Editing a nanobody against a wheat retrotransposon protein

The target, from the retrovirus-related Pol polyprotein of transposon TNT 1-94 in Triticinae, possibly a single domain of it: MALRSKLDDIKKLDSSAITYFNKIKVLADTLTSIGRPLSDEEFASYVIKGLDAEYDNLAEAVHNAKPPLPPHELFSRLLFTEQRIEA

The starting binder, a 119-residue nanobody: QVQLVESGGGLVQAGGSLRLSCAASGYISSIFVMGWYRQAPGKERELVAGIITEDDFTYYADSVKGRFTISRDNAKNTVYLQMNSLKPEDTAVYYCAAPLADGDYEPYWGQGTQVTVSS

The predicted pose of the binder on its target:
Amino acid sequence: MALRSKLDDIKKLDSSAITYFNKIKVLADTLTSIGRPLSDEEFASYVIKGLDAEYDNLAEAVHNAKPPLPPHELFSRLLFTEQRIEA
Amino acid sequence: QVQLVESGGGLVQAGGSLRLSCAASGYISSIFVMGWYRQAPGKERELVAGIITEDDFTYYADSVKGRFTISRDNAKNTVYLQMNSLKPEDTAVYYCAAPLADGDYEPYWGQGTQVTVSS
Repeated sequence: MALRSKLDDIKKLDSSAITYFNKIKVLADTLTSIGRPLSDEEFASYVIKGLDAEYDNLAEAVHNAKPPLPPHELFSRLLFTEQRIEA
Repeated sequence: QVQLVESGGGLVQAGGSLRLSCAASGYISSIFVMGWYRQAPGKERELVAGIITEDDFTYYADSVKGRFTISRDNAKNTVYLQMNSLKPEDTAVYYCAAPLADGDYEPYWGQGTQVTVSS
């Protein structure tokens, strides 16, 4: 699926957590609007996939979460982690 | 602030064509995607097409794939929707949207342009 391929290509790199998350959220919402919504686990996987090694602790926590983190909670954790890395 | 102005709607016979335009102004460098949505009377707003500004990647709703083409002007912050082989079911108000990534991910919406396809 073309949108899922695009989601695989999105990387955070130099962008803010807000900017990065919103790019993924826009595409995820697009998938929902065409009747192909991402599960919370799939959404979280795309978010983690585009992060570099400084985010490995977050990636592990997200991977191990039961139940999978909903997008709002994932966003909060991404913001918190970004702030700690920049400190 | 981003401002979106749609144009190009109108009345057309089935099988005909229209080209919609959406001109973006303001802080347009923060726009990640520009999209077209439509809302028919009594129905929910639905995706038609979108284009990602970084690399011009395009995506379409299944109902319009092969008939509609989204594109951008190379020199301008204008997005086009070329609508070919129009059907009465394409009748709707068409909206341009630009989700911003700079702190609020709710999209900016234009006022809409009416497209009516008669049989």

The site was mostly helical, taking in the target's Ala2, Leu3 and Lys6 and a stretch from Ile18 to Ile34, with Arg36 in a loop beyond. Numbering runs sequentially along each chain and follows no antibody scheme. Every structure and every effect on binding here was computed, a judgment about a predicted interface rather than a measurement.

In the starting model, the binder's CDR1 set Phe32 against the target's Lys23 and Val33 against its Val26. From CDR2, Ile52 met Lys6 and Leu27, Phe57 met Ala2 and Lys6, and Tyr59 met Leu3 and Thr30. The binder's Glu54, Asp55 and framework Asp62 formed salt bridges with Lys23, Lys6 and Arg36, respectively. From CDR3, Pro99 touched Val26, Ala101 touched Thr19, and Tyr105 lay against Asn22 and Lys25.

A script chose the edits, all in the binder. Each mutant was built on the best design so far, the incumbent, and compared with it.

Mutant 1. Asp55→Asn, in CDR2, was predicted to weaken affinity for the target sharply. The aspartate had formed a salt bridge with the target's Lys6, and without it the binder could not be placed reliably. Asparagine is nearly the same shape but neutral, which suggests that the charge was what mattered. The starting design stayed the incumbent.

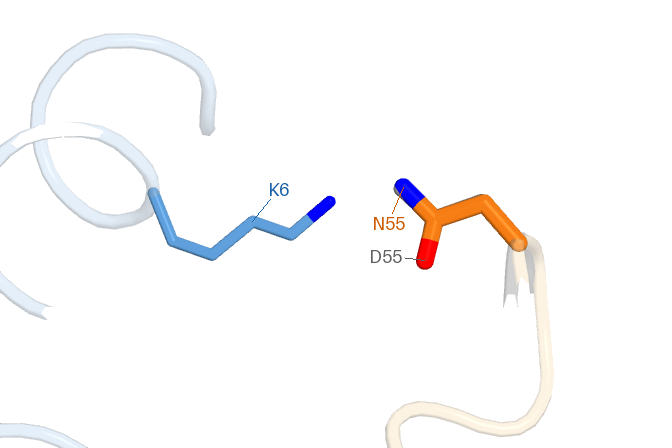
Asp55→Asn laid onto the earlier pose, with the old side chain in gray, the new one in orange and the target's Lys6 in blue. In every panel, a dashed line is a polar contact in that particular model; only those that persist from model to model count as bonds in the text.

Mutant 2. Introduced into CDR2, Tyr59→Gln was a major setback for modelled binding. The tyrosine had rested on the target's Leu3 and Thr30, whereas the mutant had no trustworthy pose. A flexible, polar amide was probably a poor substitute for a broad ring on that largely nonpolar patch, and the edit was dropped.

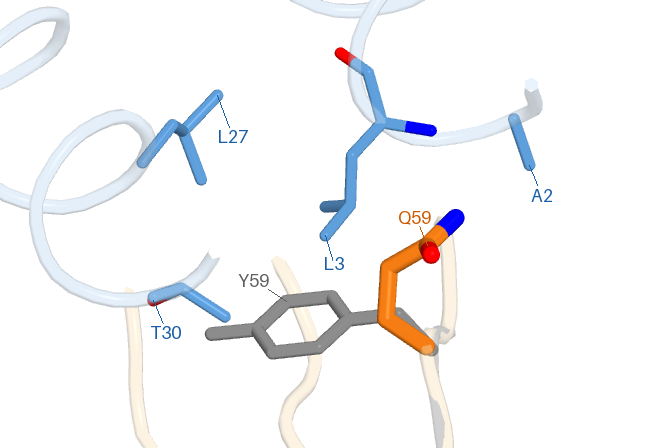
Tyr59→Gln laid onto the earlier pose, beside the target's Ala2, Leu3, Leu27 and Thr30.

Mutant 3. With Tyr105→Leu applied in CDR3, predicted binding was enhanced. Leucine kept the tyrosine's contacts with the target's Asn22 and Lys25, and the backbone of the binder's Gly103 gained a hydrogen bond to Asn22. A more compact hydrophobic side chain may have let the loop settle better against the helix. This mutant became the incumbent.

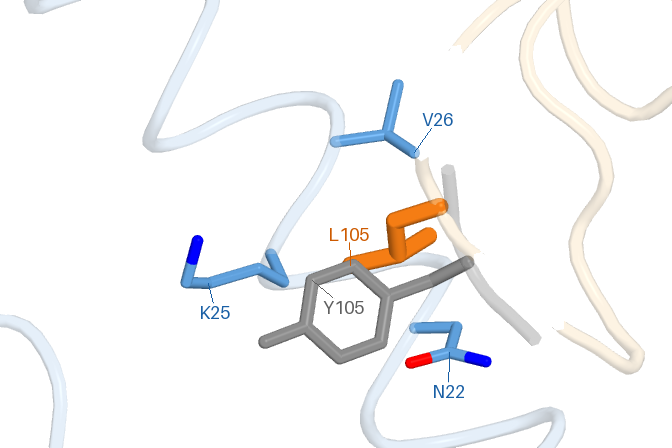
Tyr105→Leu with the target's Asn22, Lys25 and Val26.

Mutant 4. The binder with Tyr59→Ile was expected to bind less tightly than the incumbent. Isoleucine still reached the target's Leu3 and Thr30, although the binder's framework Leu47 lost touch with the target's Ile34. Nonpolar character seemed to preserve the pose, as glutamine had not, without matching the fit of the ring. Tyr59 stayed.

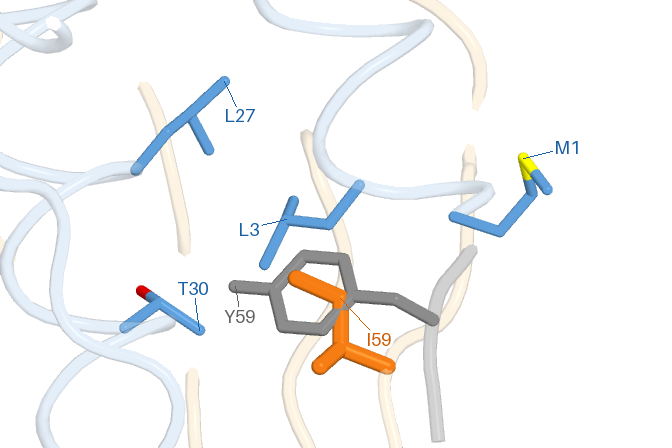
Tyr59→Ile with the target's Met1, Leu3, Leu27 and Thr30.

Mutant 5. Relative to the incumbent, Phe57→Asp in CDR2 greatly weakened the computed association. The phenylalanine had been lying against the target's Met1 and Lys6, and the aspartate version found no dependable placement. An acid near a lysine can look attractive, but a lysine also has a hydrocarbon stem, and covering it was apparently worth more here. The edit was discarded.

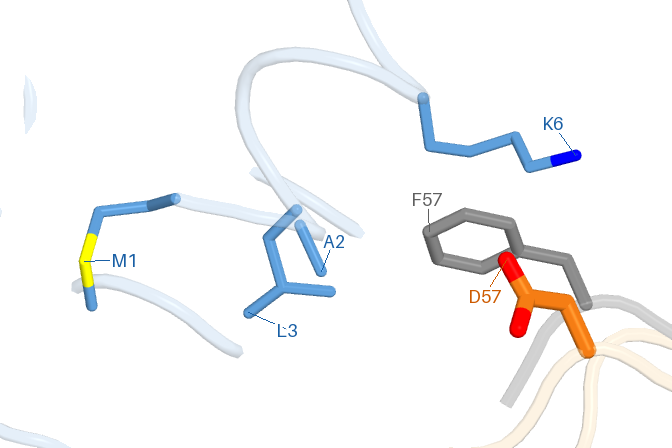
Phe57→Asp with the target's Met1, Ala2, Leu3 and Lys6.

Mutant 6. Ala101→Val, in CDR3, improved predicted affinity. In the incumbent, the alanine's backbone had hydrogen-bonded to the target's Asn22. Valine kept that bond and added packing against Asn22 and Lys23, while the binder's Leu105 now also reached the target's Val26. The extra methyl groups plausibly filled spare room. The contact between the binder's Leu47 and the target's Ile34 vanished here too, so it was evidently dispensable. The edit was carried forward.

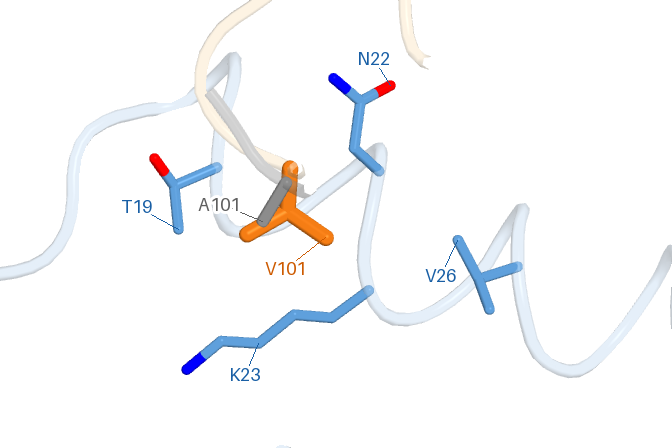
Ala101→Val with the target's Thr19, Asn22, Lys23 and Val26.

Mutant 7. Introduced into CDR1, Phe32→Met was a setback for computed binding. Methionine retained the ring's contacts with the target's Lys23 and Leu27 and added Val26, but CDR2 suffered. The binder's Glu54 lost its salt bridge to Lys23, its Ile52 left Leu27, and its Tyr59 traded Leu3 for Ile34. The rigid ring may have been supporting that neighboring loop, and Phe32 was retained.

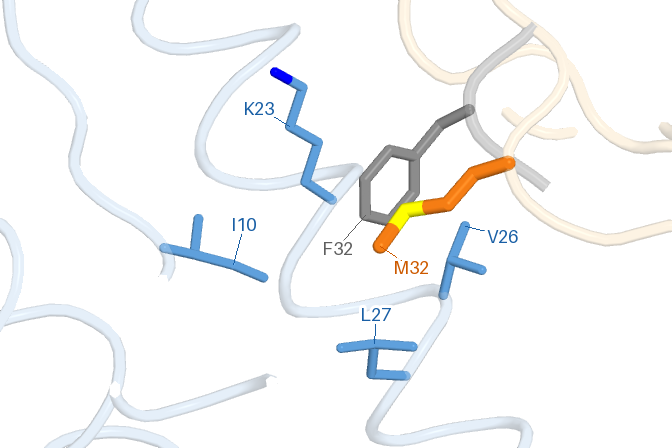
Phe32→Met with the target's Ile10, Lys23, Val26 and Leu27.

Mutant 8. With Ile52→Val applied in CDR2, predicted binding was severely reduced. Isoleucine had spanned the target's Lys6 and Leu27, and valine gave no credible pose. The two differ by just one carbon, so the result hints at a close fit that needed the longer reach. The incumbent stood.

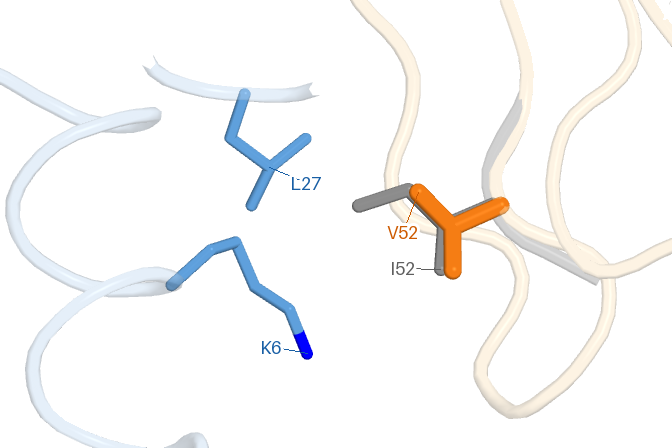
Ile52→Val laid onto the earlier pose, beside the target's Lys6 and Leu27.

Mutant 9. The binder with both Asp104→Pro and Pro107→Phe in CDR3 was expected to bind more tightly than the incumbent. Neither original residue had held a steady contact with the target, nor did the new proline, and the phenylalanine only grazed the target's Val26. Elsewhere, the binder's Asp102 gained a hydrogen bond to Thr19 and its Val33 lost contact with Val26. A reshaped loop is one possibility, but the contacts explained little and neither edit could be credited alone. Both were carried forward.

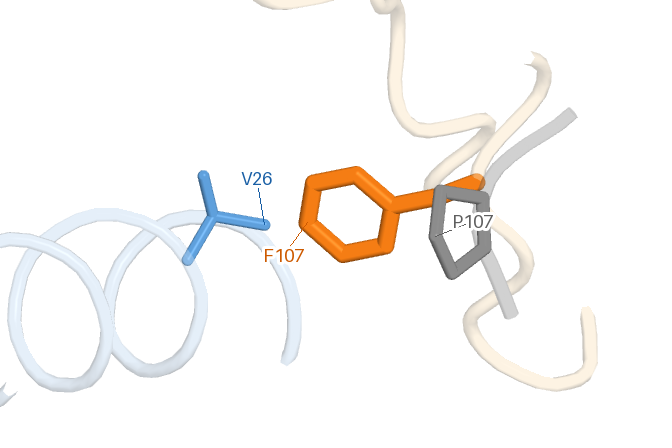
Pro107→Phe with the target's Val26.

Mutant 10. Relative to the incumbent, Tyr59→Asp drastically weakened the modelled association. Where tyrosine had sat against the target's Leu3 and Thr30, aspartate merely brushed Ala2 and Leu3, and the binder's Ile52 came away from the target's Leu27. A short, charged side chain presumably left the patch uncovered. The edit was not kept.

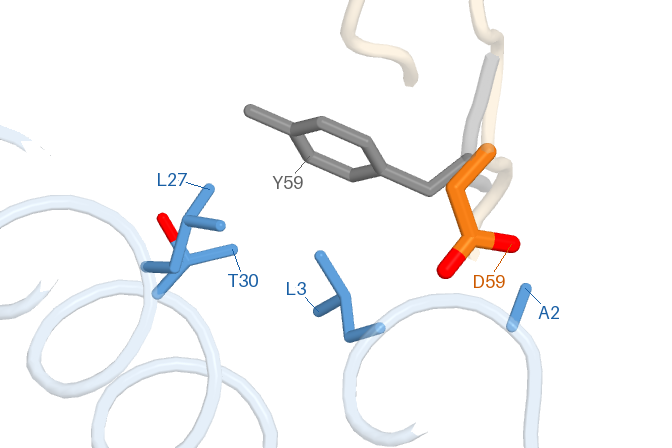
Tyr59→Asp with the target's Ala2, Leu3, Leu27 and Thr30.

Mutant 11. Leu105→Ser was predicted to cost a great deal of affinity. Leucine had covered the target's Asn22, Lys25 and Val26, while serine scarcely reached Asn22. A new contact between the binder's Val101 and the target's Thr19 did not compensate. Shrinking the original tyrosine had helped, but the position still seemed to need hydrophobic bulk, and Leu105 stayed.

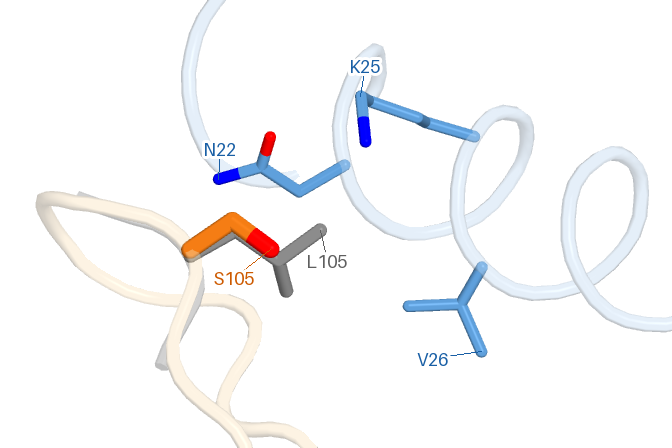
Leu105→Ser with the target's Asn22, Lys25 and Val26.

Mutant 12. Introduced together, Tyr59→Lys and Leu105→Val dealt a heavy blow to predicted binding. The old residues had covered separate patches of the target, Leu3 and Thr30 for the tyrosine and Asn22, Lys25 and Val26 for the leucine, and the mutant had no reliable pose. The earlier losses at position 59 made lysine a suspect, but valine may also have been too short. The effects could not be separated, and both edits were dropped.

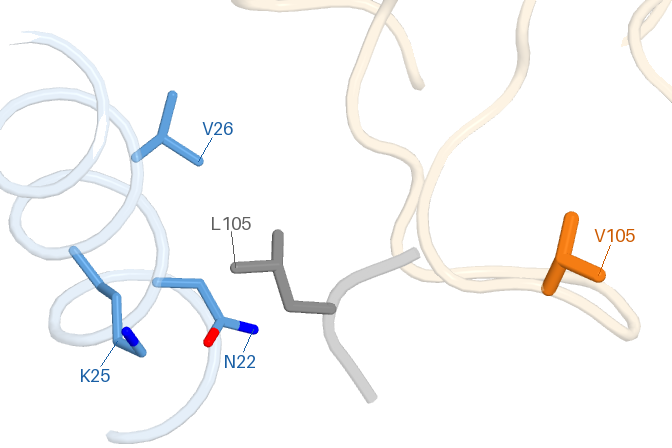
Leu105→Val laid onto the earlier pose, beside the target's Asn22, Lys25 and Val26.

Mutant 13. With Leu105→Ile applied, predicted binding was roughly maintained. Isoleucine met the target's Asn22, Lys25 and Val26 just as leucine had, though the binder's Val101 slipped off the target's Lys23. Size and nonpolar character apparently mattered more here than where the side chain branched. With no clear gain, the incumbent kept its leucine.

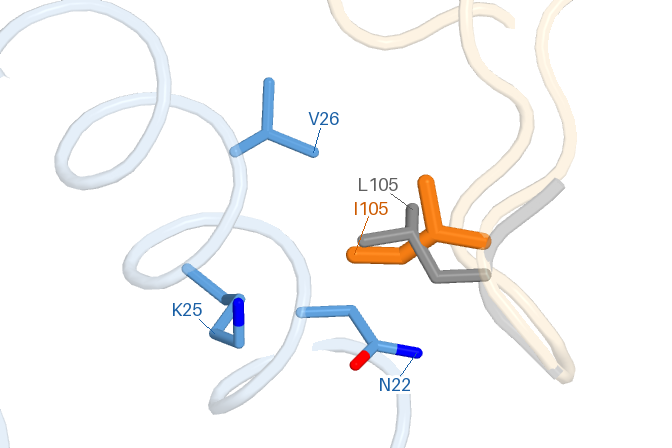
Leu105→Ile with the target's Asn22, Lys25 and Val26.

Mutant 14. The binder with Ile52→Tyr was expected to hold the target less firmly than the incumbent. Tyrosine preserved the contacts with the target's Lys6 and Leu27, and the binder's Leu47 and Phe57 picked up the target's Ser33 and Leu3, respectively. However, the binder's Phe32 lost Leu27 and its Glu54 lost the salt bridge to Lys23. The ring probably crowded a space in which valine had been too small. Ile52 remained.

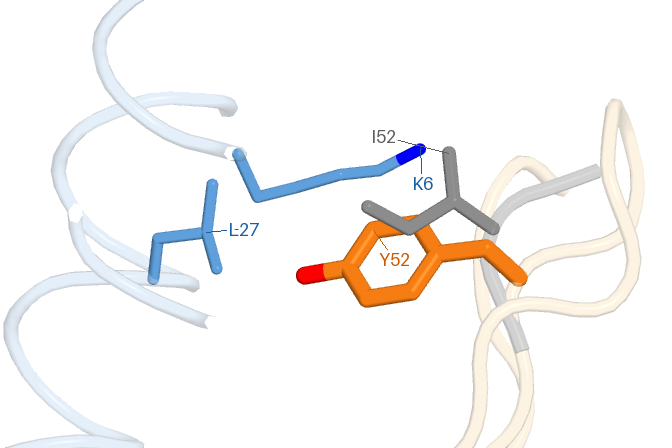
Ile52→Tyr with the target's Lys6 and Leu27.

Mutant 15. Relative to the incumbent, Phe57→Lys weakened the computed association by a wide margin. The ring had lain against the target's Ala2 and Lys6, and the lysine version could not be positioned with confidence. Repulsion from Lys6 may have contributed, but since aspartate had also fared badly, losing the nonpolar ring was the simpler explanation. The edit was discarded.

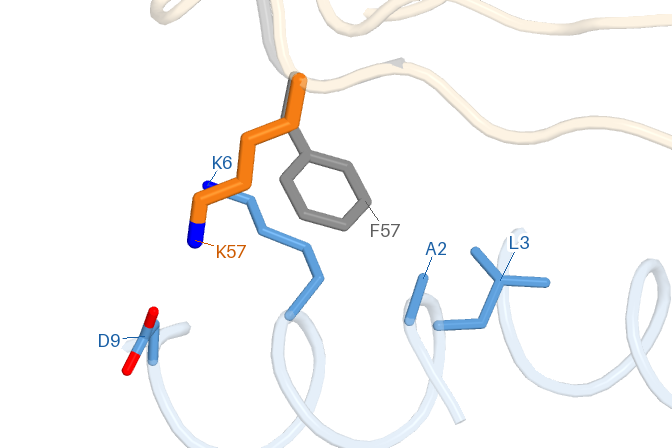
Phe57→Lys laid onto the earlier pose, beside the target's Ala2, Leu3, Lys6 and Asp9.

Mutant 16. Tyr59→Asn lowered predicted affinity steeply. The tyrosine's contacts with the target's Leu3 and Thr30 gave way to an uncertain pose. Because neutral asparagine and glutamine both did poorly, aspartate's trouble here was unlikely to have been its charge alone, as none of them offered a broad nonpolar face. The incumbent was unchanged.

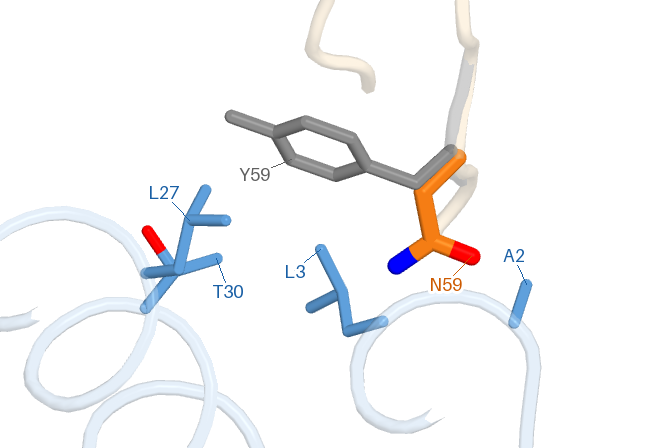
Tyr59→Asn laid onto the earlier pose, beside the target's Ala2, Leu3, Leu27 and Thr30.

Mutant 17. Introduced as a pair, Phe57→Tyr in CDR2 and Gly103→Trp in CDR3 set modelled binding back. Tyrosine stayed against the target's Lys6 and replaced packing on Ala2 with a hydrogen bond to that residue's backbone. Tryptophan lost the glycine's backbone hydrogen bond to the target's Asn22 and only skimmed Ile18 and Asn22. The loop may have needed glycine's flexibility, but neither edit was tested alone, and neither was kept.

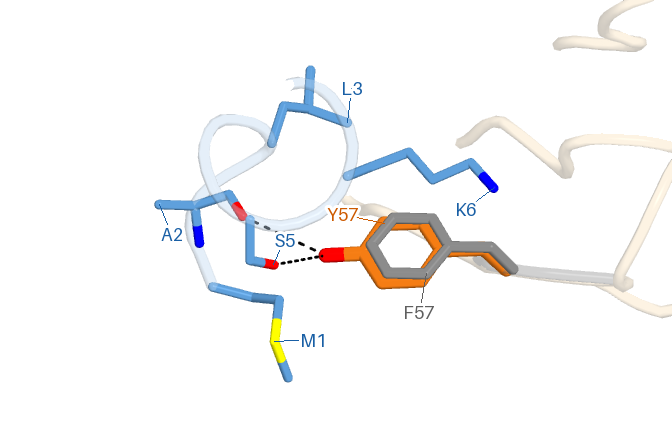
Phe57→Tyr with the target's Met1, Ala2, Leu3, Ser5 and Lys6.

Mutant 18. With Tyr59→Met and Val101→Met applied, predicted binding was greatly reduced. Met59 held the target's Leu3 but gave up Thr30. Met101 kept the valine's backbone hydrogen bond to the target's Asn22 and its contacts with Asn22 and Lys23, and added Val26. The contacts and earlier mutants pointed toward position 59, though the pairing left that unproven. Both edits were dropped.

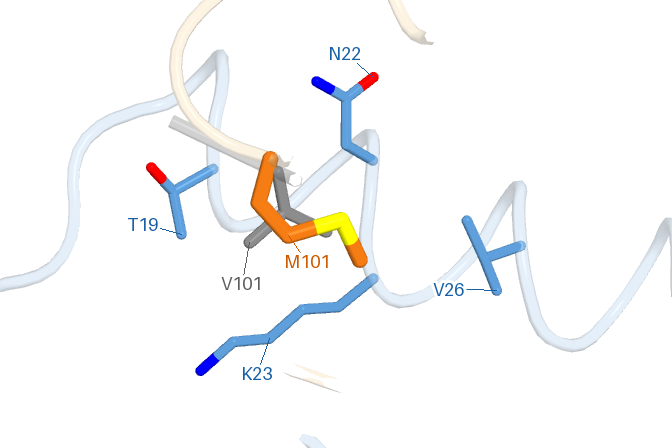
Val101→Met with the target's Thr19, Asn22, Lys23 and Val26.

The best design overall was mutant 9, carrying Ala101→Val, Asp104→Pro, Tyr105→Leu and Pro107→Phe, all in CDR3. It was predicted to bind far better than the starting nanobody, with moderate confidence in the modelled interface.

Its sequence: QVQLVESGGGLVQAGGSLRLSCAASGYISSIFVMGWYRQAPGKERELVAGIITEDDFTYYADSVKGRFTISRDNAKNTVYLQMNSLKPEDTAVYYCAAPLVDGPLEFYWGQGTQVTVSS

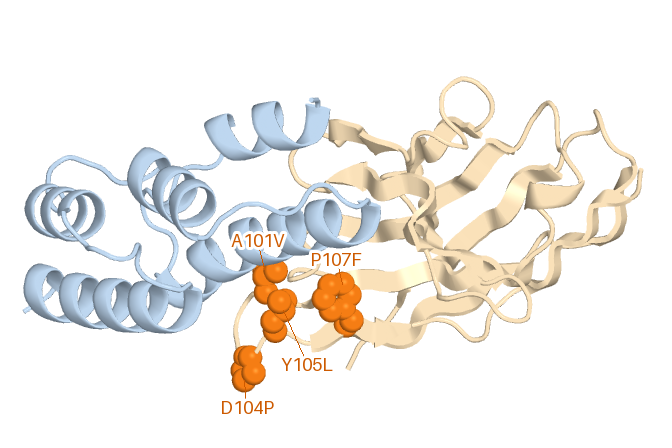
The whole final complex, with the target in pale blue, the binder in pale orange and the side chains that differ from the start as orange spheres.

The predictions favored keeping the binder's CDR1 and CDR2 contacts as they began. That meant aromatic rings at 32, against the target's Lys23 and Leu27, at 57, against Ala2 and Lys6, and at 59, against Leu3 and Thr30. It also meant isoleucine at 52, between Lys6 and Leu27, and a negative charge at 55, facing Lys6. The binder's Glu54 and Asp62 paired with the target's Lys23 and Arg36, and its Pro99 rested on Val26, but none of these was edited, so their worth went untested.

In CDR3, the predictions favored modest aliphatic side chains: valine at 101 against the target's Asn22 and Lys23, and leucine or isoleucine at 105 across Asn22, Lys25 and Val26. The best model also had hydrogen bonds from the binder's backbone at 101 and Gly103 to Asn22, and from its Asp102 to Thr19. Pro104 and Phe107 were supported only as a pair.

The changes to avoid, by these predictions, were neutralizing the binder's Asp55, putting a charge at 57, trading the ring at 32 or 59 for a nonaromatic side chain, shrinking or enlarging Ile52, and cutting position 105 down to a small polar residue.